Recognizing an exposed strand on a phage DNA polymerase

An exposed β-strand poses a double problem for a binder. Its backbone needs hydrogen-bond partners in the right register, while the side chains around it, here largely hydrophobic with a lysine and an arginine at the margins, need a complementary surface. The target is a DNA-directed DNA polymerase from an uncultured Caudovirales phage, possibly a single domain of it, and the binder is a 70-residue miniprotein. All structures are models, and computation, not experiment, decides whether an edit strengthens binding, weakens it or leaves it alone.

Target sequence: MDEFFVIFSDTDQWYGSFLKENFGHCSVAKKISDDVFIFIDPFTTYVGCYLINSKFISNKLQDSKILYLKKELDKTEKTFSFGITPRTCVSVVKGFLGLEDRRVVTPYGLYQCLRKHGALKLN

Starting binder: QDYKEKVYKEVKKQLLSQGMSPEEAEKVAKEVVKELEKIVDAFIKSNKNKKFAIVIYYDGDILHINIILL

The two are predicted to dock like this:
């Protein structure tokens, strides 16, 4: 059983005006141990990976929407790739979570999908 | 390949500095490298024939491991 924090925030990018407020960008943290998390923050030209603690997550509550979920990773290997289509923060986070729902393409769509499947709001 | 050893060393170093036991620091650092490898492999598969760099640095107390498309 793995623990994830999915973090939704605004973006300053031009396409942000076409997305729902507070849902312009998404990222994810996976718990590794009691106070060690790996944080994945995808951008157009790079993927940021950070070693963080619980205080970092608590600080994000001030300017981000955070969902918490526990998930068993499938034993069947799922392709974690961006494919040929443009890479998005949603595609990276979906891949990291092992989520295969093709209808999920925006950060808000991801938020709704996760909520429907029992993810808990932290704020 | 070279990035995995560098990341392992830096993560273990930071965890030890925070007071974690050597045994636990080794275990956690190996797990972090395992998760990072999944991300790097996915990035490589998605960016065929493109060059990338892995940049490791500190921003304050936070260790950054960025995968950058060149």
């Amino acid at each position: 059983m793995d623990e994830f924090f999915v973090i939704f925030s605004d973006t300053d990018q031009w396409y942000g005006s076409f997305l729902k407020e507070n849902f312009g960008h998404c990222s994810v943290a996976k718990k590794i141990s009691d106070d060690v998390f790996i944080f994945i923050d995808p951008f157009t030209t790079y993927v940021g990976c950070y070693l963080i603690n619980s205080k970092f997550i608590s600080n994000k509550l001030q300017d981000s929407k955070i969902l918490y979920l526990k998930k068993e990773l499938d034993k069947t290997e799922k392709t974690f790739s961006f494919g040929i289509t443009p890479r998005t923060c949603v595609s990276v986070v979906k891949g990291f979570l092992g989520l295969e729902d093709r209808r999920v393409v925006t950060p808000y769509g991801l938020y709704q999908c996760l909520r429907k499947h029992g993810a808990l709001k932290l704020n | 390949q070279d990035y995995k050893e560098k990341v392992y060393k830096e993560v273990k170093k930071q965890l030890l500095s925070q007071g974690m036991s050597p045994e636990e620091a080794e275990k956690v650092a190996k797990e972090v490298v395992k998760e990072l490898e999944k991300i790097v492999d996915a990035f490589i598969k998605s960016n065929k024939n493109k060059k990338f760099a892995i940049v490791i640095y500190y921003d304050g107390d936070i260790l950054h491991i960025n995968i950058i498309l060149l």

The binder's second strand pairs with the target backbone at T45, V47, C49 and L51, while its second helix lies across target K30, I32, I38, I40 and F96. Each variant is made from, and compared with, the working design: the best sequence up to that point.

1. The first edit, H64I, replaces a histidine on the binder's pairing strand that rests against target Y50. Predicted binding is stronger, and the variant becomes the working design. Isoleucine keeps the Y50 contact, and binder L15 and L63 now reach target L51, although binder V32 leaves it. A β-branched hydrocarbon favors strand geometry and probably makes a better cover for the tyrosine ring.

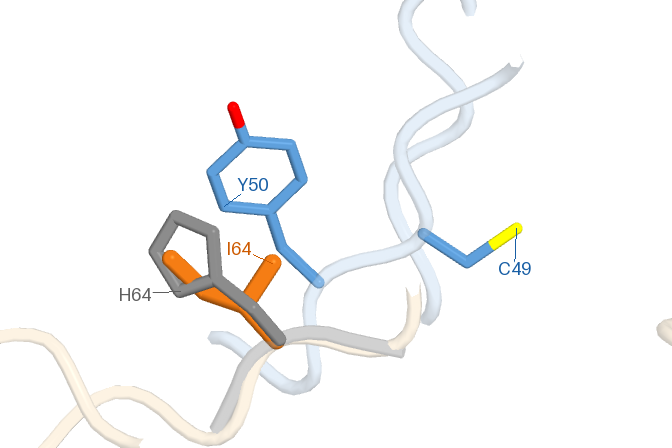
H64I beside target C49 and Y50, with the old side chain in gray, the new one in orange and target residues in blue. Dashes in these pictures mark polar contacts in a single prediction; a bond that most other predictions lack is treated as absent in the text.

2. V28H and E31S alter the binder's second helix, where the valine touches target I32 and V36 and the glutamate touches I32; I64R replaces the isoleucine on target Y50. Together they are predicted to be strongly deleterious. The histidine hydrogen-bonds to target S33 and the arginine to Y50, but the serine hardly reaches I32. The new polar bonds may not repay the lost hydrophobic contact, though no single edit can be blamed.

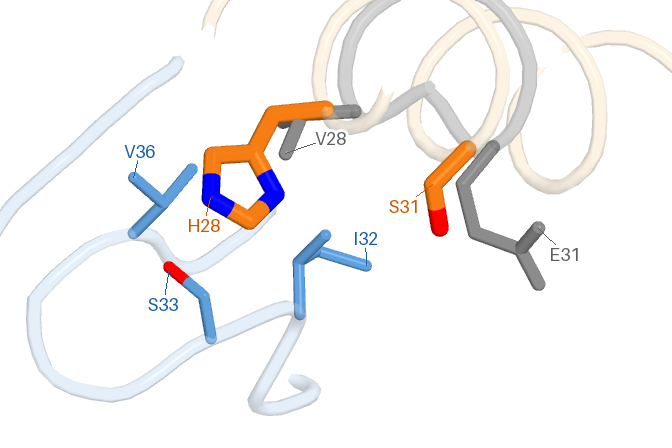
V28H and E31S near target I32, S33 and V36.

3. Binder E35, on the same helix, forms a salt bridge with target K30 and lies against I38 and F96. With E35R, predicted binding is much weaker. Arginine reaches the same residues but sets a positive charge next to the lysine, so attraction has probably turned into repulsion.

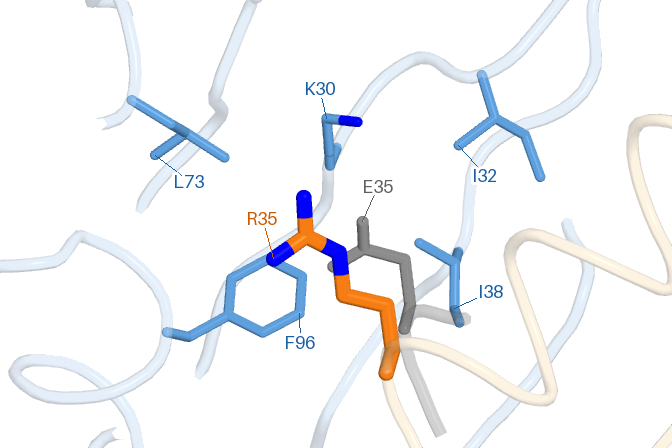
E35R with target K30, I38 and F96.

4. L63V, I65W and I67W change binder residues whose backbones pair with target L51, C49 and V47, respectively. The combination is predicted to be highly deleterious. The binder shifts, none of the edited residues holds a lasting contact, and binder K51 pairs with target V47 instead. The tryptophans plausibly cannot fit along the original seam, although their effect is not separated from the valine's.

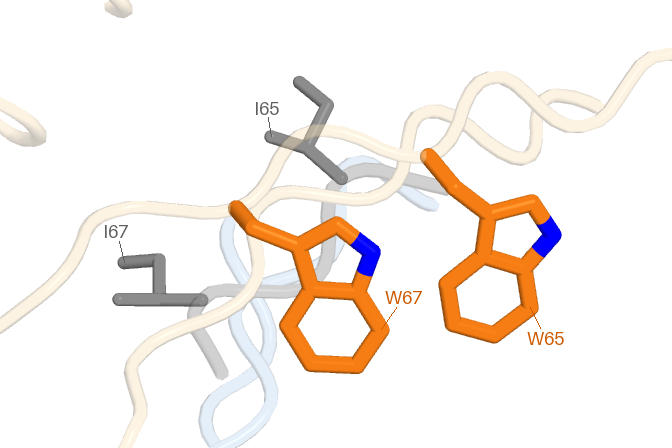
I65W and I67W, with the old binder laid onto the new pose and no target residue near enough to draw.

5. F43L exchanges a ring on the binder's second helix that contacts target V47, F82 and R87. The edit is predicted to be beneficial and joins H64I in the working design. Leucine retains only V47, while binder I67 gains contact with target C49. The smaller side chain may let helix and strand settle together; a longer roster of neighbors need not mean a better fit.

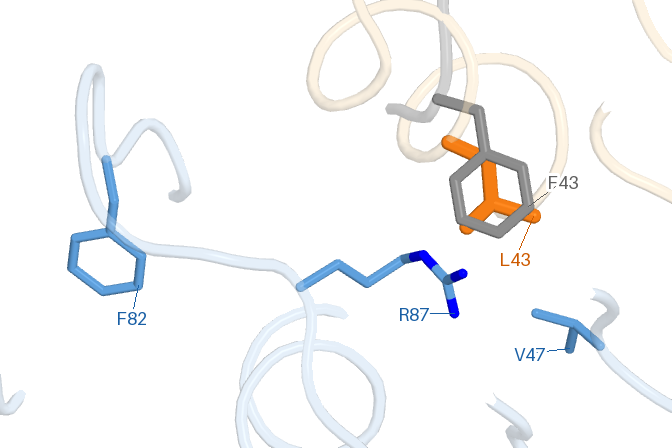
F43L with target V47, F82 and R87.

6. L63V, N66L and I67V all lie on the pairing strand, where the original side chains touch target L51, Y46 and C49, respectively. Predicted binding is weaker. The backbone pairing survives, as do the contacts with L51 and Y46, but binder V67 falls short of C49. That gap may contribute, although binder I65 now touches C49 and the edits cannot be judged individually.

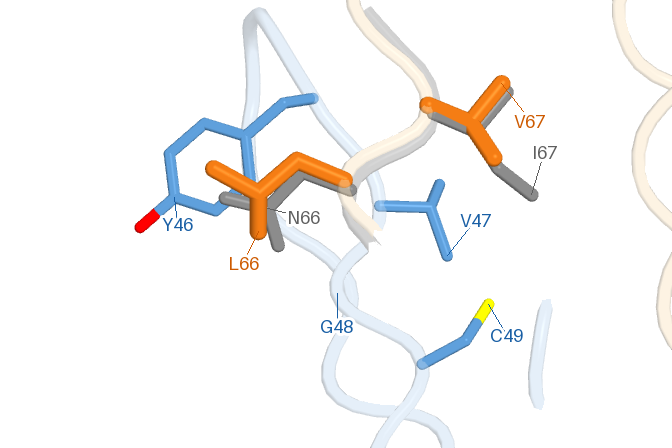
N66L and I67V alongside target Y46, V47, G48 and C49.

7. V28Y is made alone, at a helix position that now touches target V36. It is predicted to be neutral and is not retained. Tyrosine lies against target I32 and S33 instead, suggesting that this edge of the interface has room for a ring and can trade one contact for another.

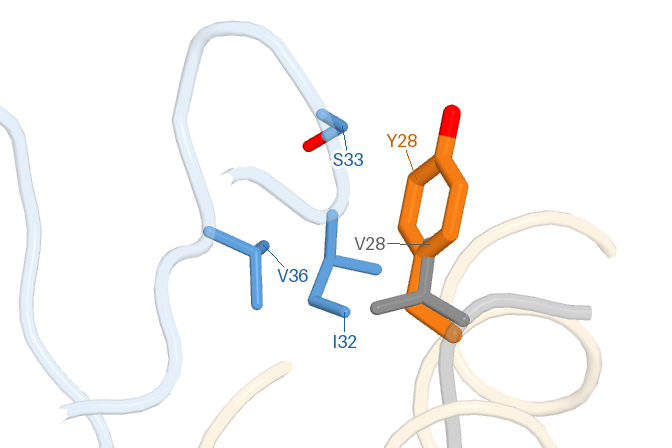
V28Y near target I32, S33 and V36.

8. E35F replaces the binder glutamate paired with target K30. This time predicted binding is weaker. The ring contacts K30, I38 and F96, and binder E31 takes over the salt bridge. Since the lysine still has a partner, the cost may lie partly in accommodating a bulky, rigid ring beside it.

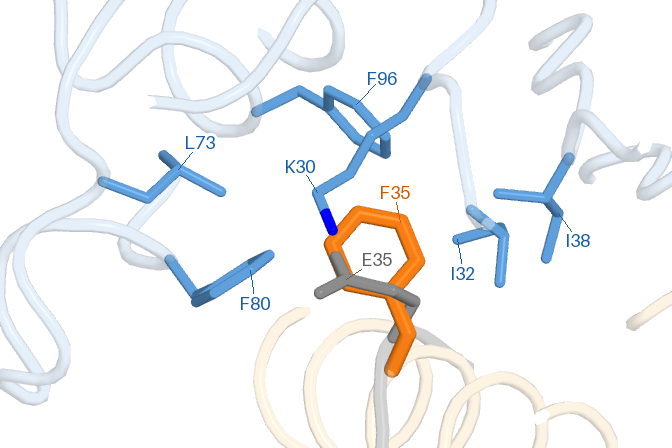
E35F among target K30, I32, I38 and F96.

9. E5R reverses a charge on the binder's first helix, at a residue with no persistent target contact. Predicted binding is essentially unchanged, and the edit is dropped. The arginine also finds no partner, so this position is probably too remote for its charge to matter.

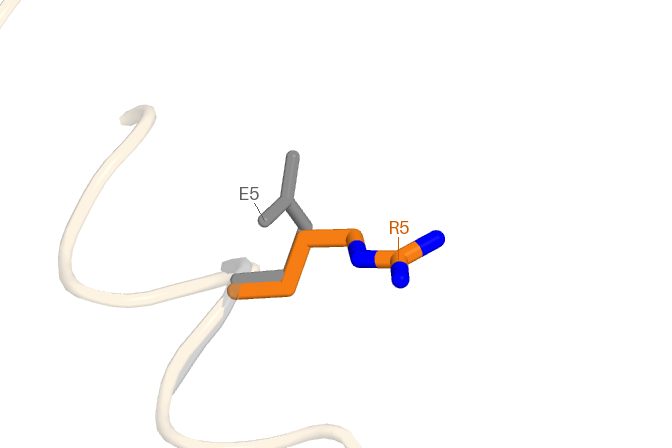
E5R, with no target residue near enough to draw.

10. E24K alters a helix residue that grazes target S33, while L63I and I65M alter strand residues paired with target L51 and C49. The set is predicted to be neutral, so the working design stands. The lysine hydrogen-bonds to the backbone of target D34, and the methionine lies against C49 and Y50. The pairing persists, suggesting that the seam accepts these aliphatic and flexible replacements without profiting from them.

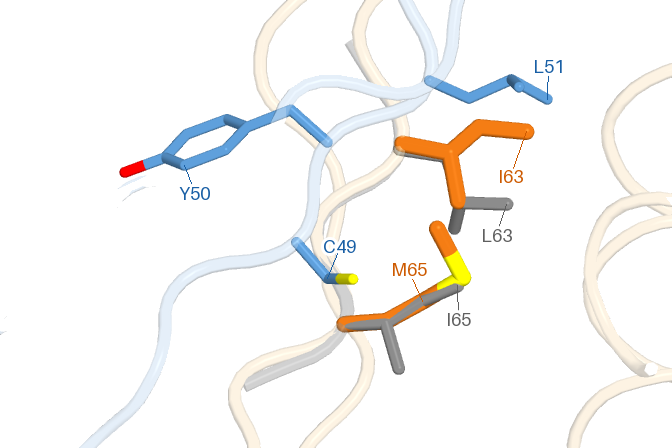
L63I and I65M beside target C49, Y50 and L51.

11. E24R, A42I and S46Q all fall on the binder's second helix. The glutamate only brushes target S33, and the alanine and serine have no steady partners. Predicted binding is stronger, and all three edits are carried forward. The arginine hydrogen-bonds to S33, and the isoleucine covers target G95 and F96. The glutamine lies against target R87 and S91, hydrogen-bonding to both the side chain and backbone of S91. Longer side chains appear to bridge gaps to the target, though their separate shares are unknown.

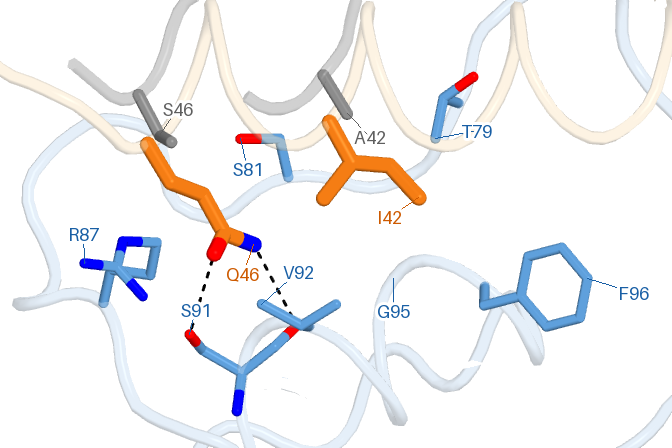
A42I and S46Q with target R87, S91, G95 and F96.

12. Binder N66 sits on the pairing strand against target Y46. N66K is predicted to be neutral and is set aside. Lysine keeps the contact, presumably laying its methylene chain on the ring while its charge stays in water.

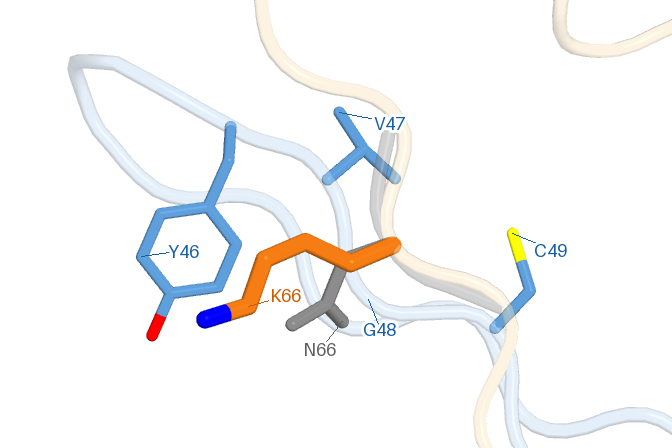
N66K next to target Y46 and V47.

13. I39M changes a binder helix residue nestled against target I40 and F96. Predicted binding stays about the same, and isoleucine is kept. Methionine preserves those contacts and also reaches target V47 and V92. Its extra reach may be offset by the cost of ordering a flexible chain.

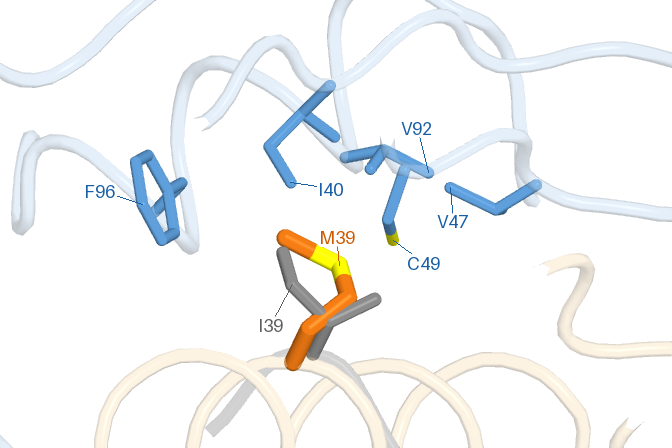
I39M among target I40, V47, V92 and F96.

14. L63W enlarges a binder residue that meets target L51 through both backbone and side chain. The edit is predicted to be severely deleterious. The binder moves, W63 pairs with target C49 instead, and binder I64 loses target Y50. The indole seems too large for the original register, a reminder that side chains govern which backbone bonds can form.

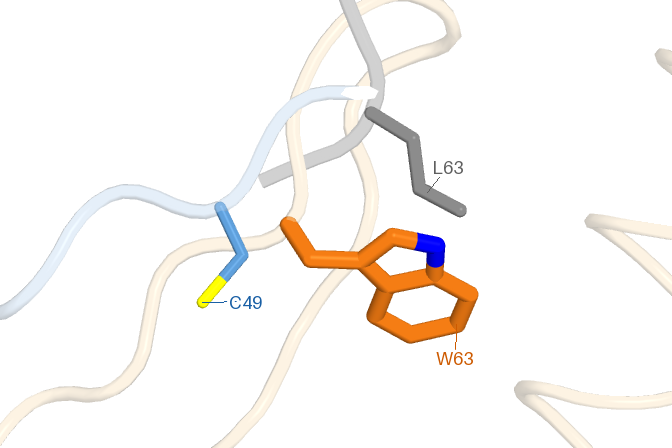
L63W and target C49, with the old binder laid onto the new pose.

15. V32A shortens a binder helix residue that contacts target I32. Predicted binding is weaker. Alanine only skims target I32, I38 and L51, and binder L63 loses both its contact and its backbone bond with L51. The valine probably fills a space that also supports this end of the paired strand.

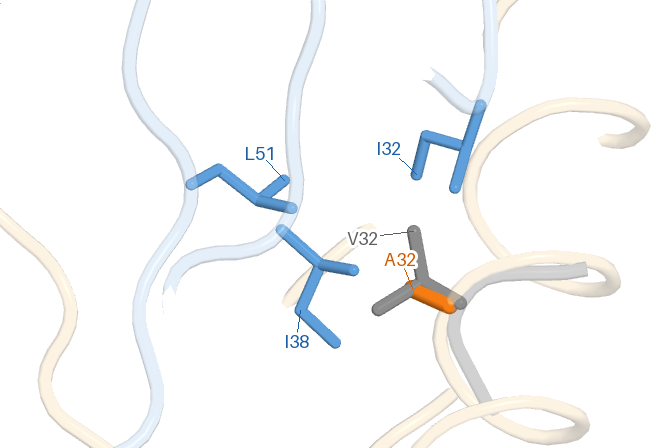
V32A near target I32, I38 and L51.

16. E35D shortens the binder acid that touches target I38 and forms a salt bridge with K30. It is predicted to be neutral, and glutamate stays. Aspartate keeps both interactions and touches target F96, while binder E31 also pairs with K30. The mobile lysine can apparently accommodate either length of acid.

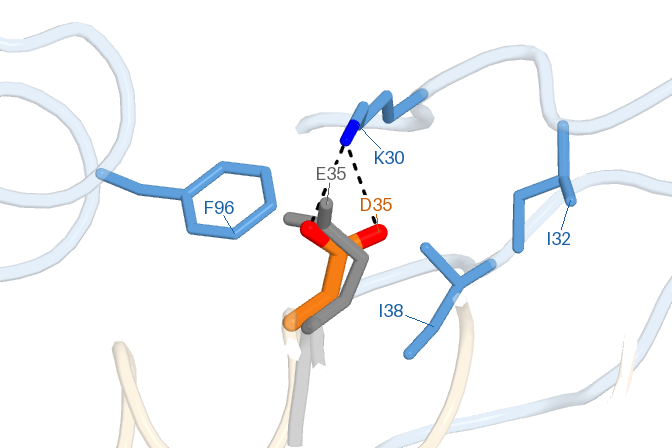
D35 from the E35D edit, with target K30, I38 and F96.

17. Binder I67 pairs with the backbone of target V47 and leans on C49. With I67H, predicted binding is far weaker. The binder is displaced, histidine has no stable partner, and binder A53 pairs with V47 instead. A polar ring probably suits this hydrophobic seam poorly in both shape and chemistry.

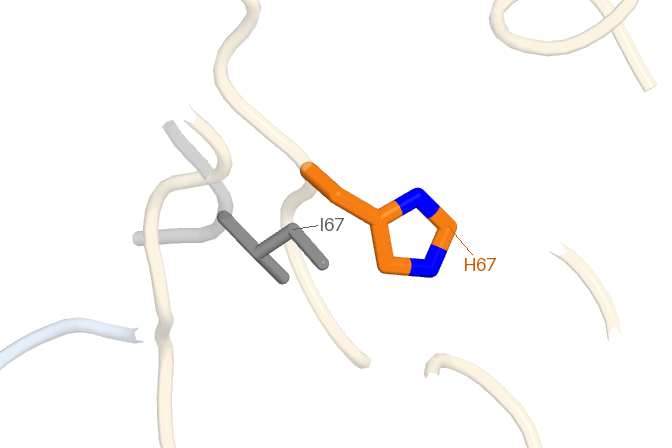
I67H, with the old binder laid onto the new pose and no target residue near enough to draw.

18. R24K, L43V and I65M replace binder residues that, respectively, hydrogen-bond to target S33, touch V47 and pair with C49. The net effect is predicted to be neutral, and none is adopted. Lysine gives up the hydrogen bond, valine contacts target V47 and V92, and methionine again reaches C49 and Y50. Either each edit matters little or gains and losses cancel.

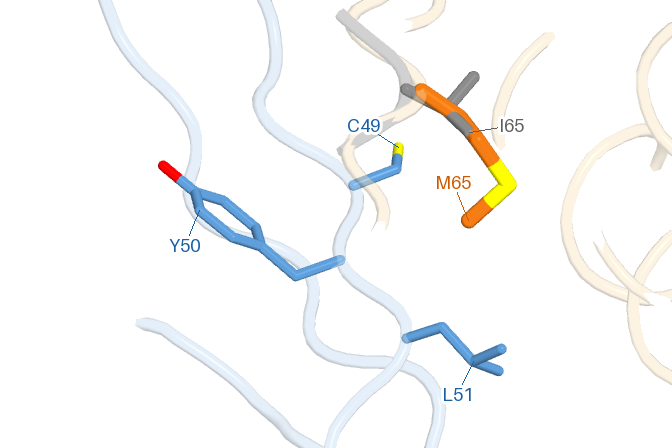
I65M alongside target C49, Y50 and L51.

19. R24D, E35L and L63A replace binder side chains that engage target S33, K30 and L51, respectively. Predicted binding is about the same, leaving the working design as it is. Aspartate has no steady partner, and alanine loses the pairing with L51. Leucine contacts target K30, I32, I38 and F96, while binder E31 supplies the salt bridge. Leucine may fit where phenylalanine did not and offset the losses, but the contacts do not fully explain this tolerance.

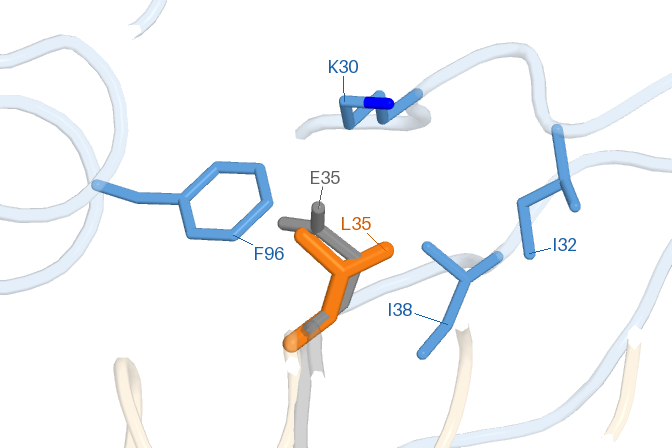
E35L among target K30, I32, I38 and F96.

The best design overall is variant 11, carrying E24R, A42I, F43L, S46Q and H64I. Its predicted binding is much stronger than that of the starting binder, and its interface is modelled with confidence.

Final binder: QDYKEKVYKEVKKQLLSQGMSPERAEKVAKEVVKELEKIVDILIKQNKNKKFAIVIYYDGDILIINIILL

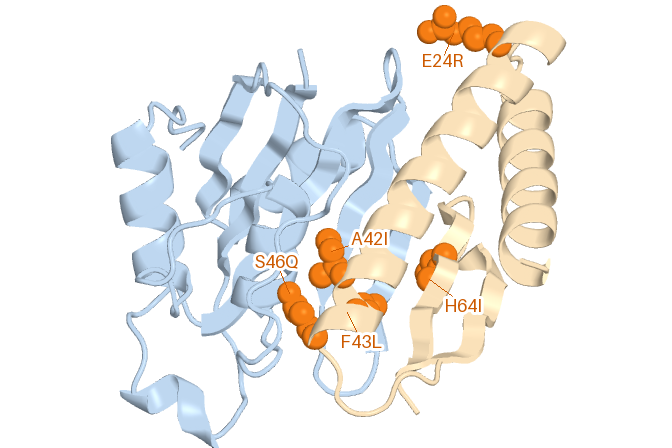
The final complex, with the target in pale blue, the binder in pale orange and side chains that differ from the start as orange spheres.

The predictions favor a binder whose strand pairs through positions 63, 65, 67 and 69 with target L51, C49, V47 and T45. Aliphatic side chains suit this seam, with isoleucine preferred at 67 and some latitude at 63 and 65. On the strand's other face, isoleucine at binder position 64 is favored over histidine against target Y50, while position 66 accepts asparagine or lysine against Y46.

On the binder's helix, the predictions favor valine over alanine at 32, isoleucine or methionine at 39, and leucine over phenylalanine at 43. Isoleucine at 42 and glutamine at 46 extend the interface to target F96 and S91, though their support comes from a joint change with position 24, which itself appears permissive. Either acid at 35 suits target K30, and leucine was tolerated there alongside other edits, with binder E31 available to the lysine. The features to avoid are a positive charge or an aromatic ring at 35, a gap at 32, and bulky or polar rings along the seam, especially at 63 and 67, where they are predicted to pull the strands out of register.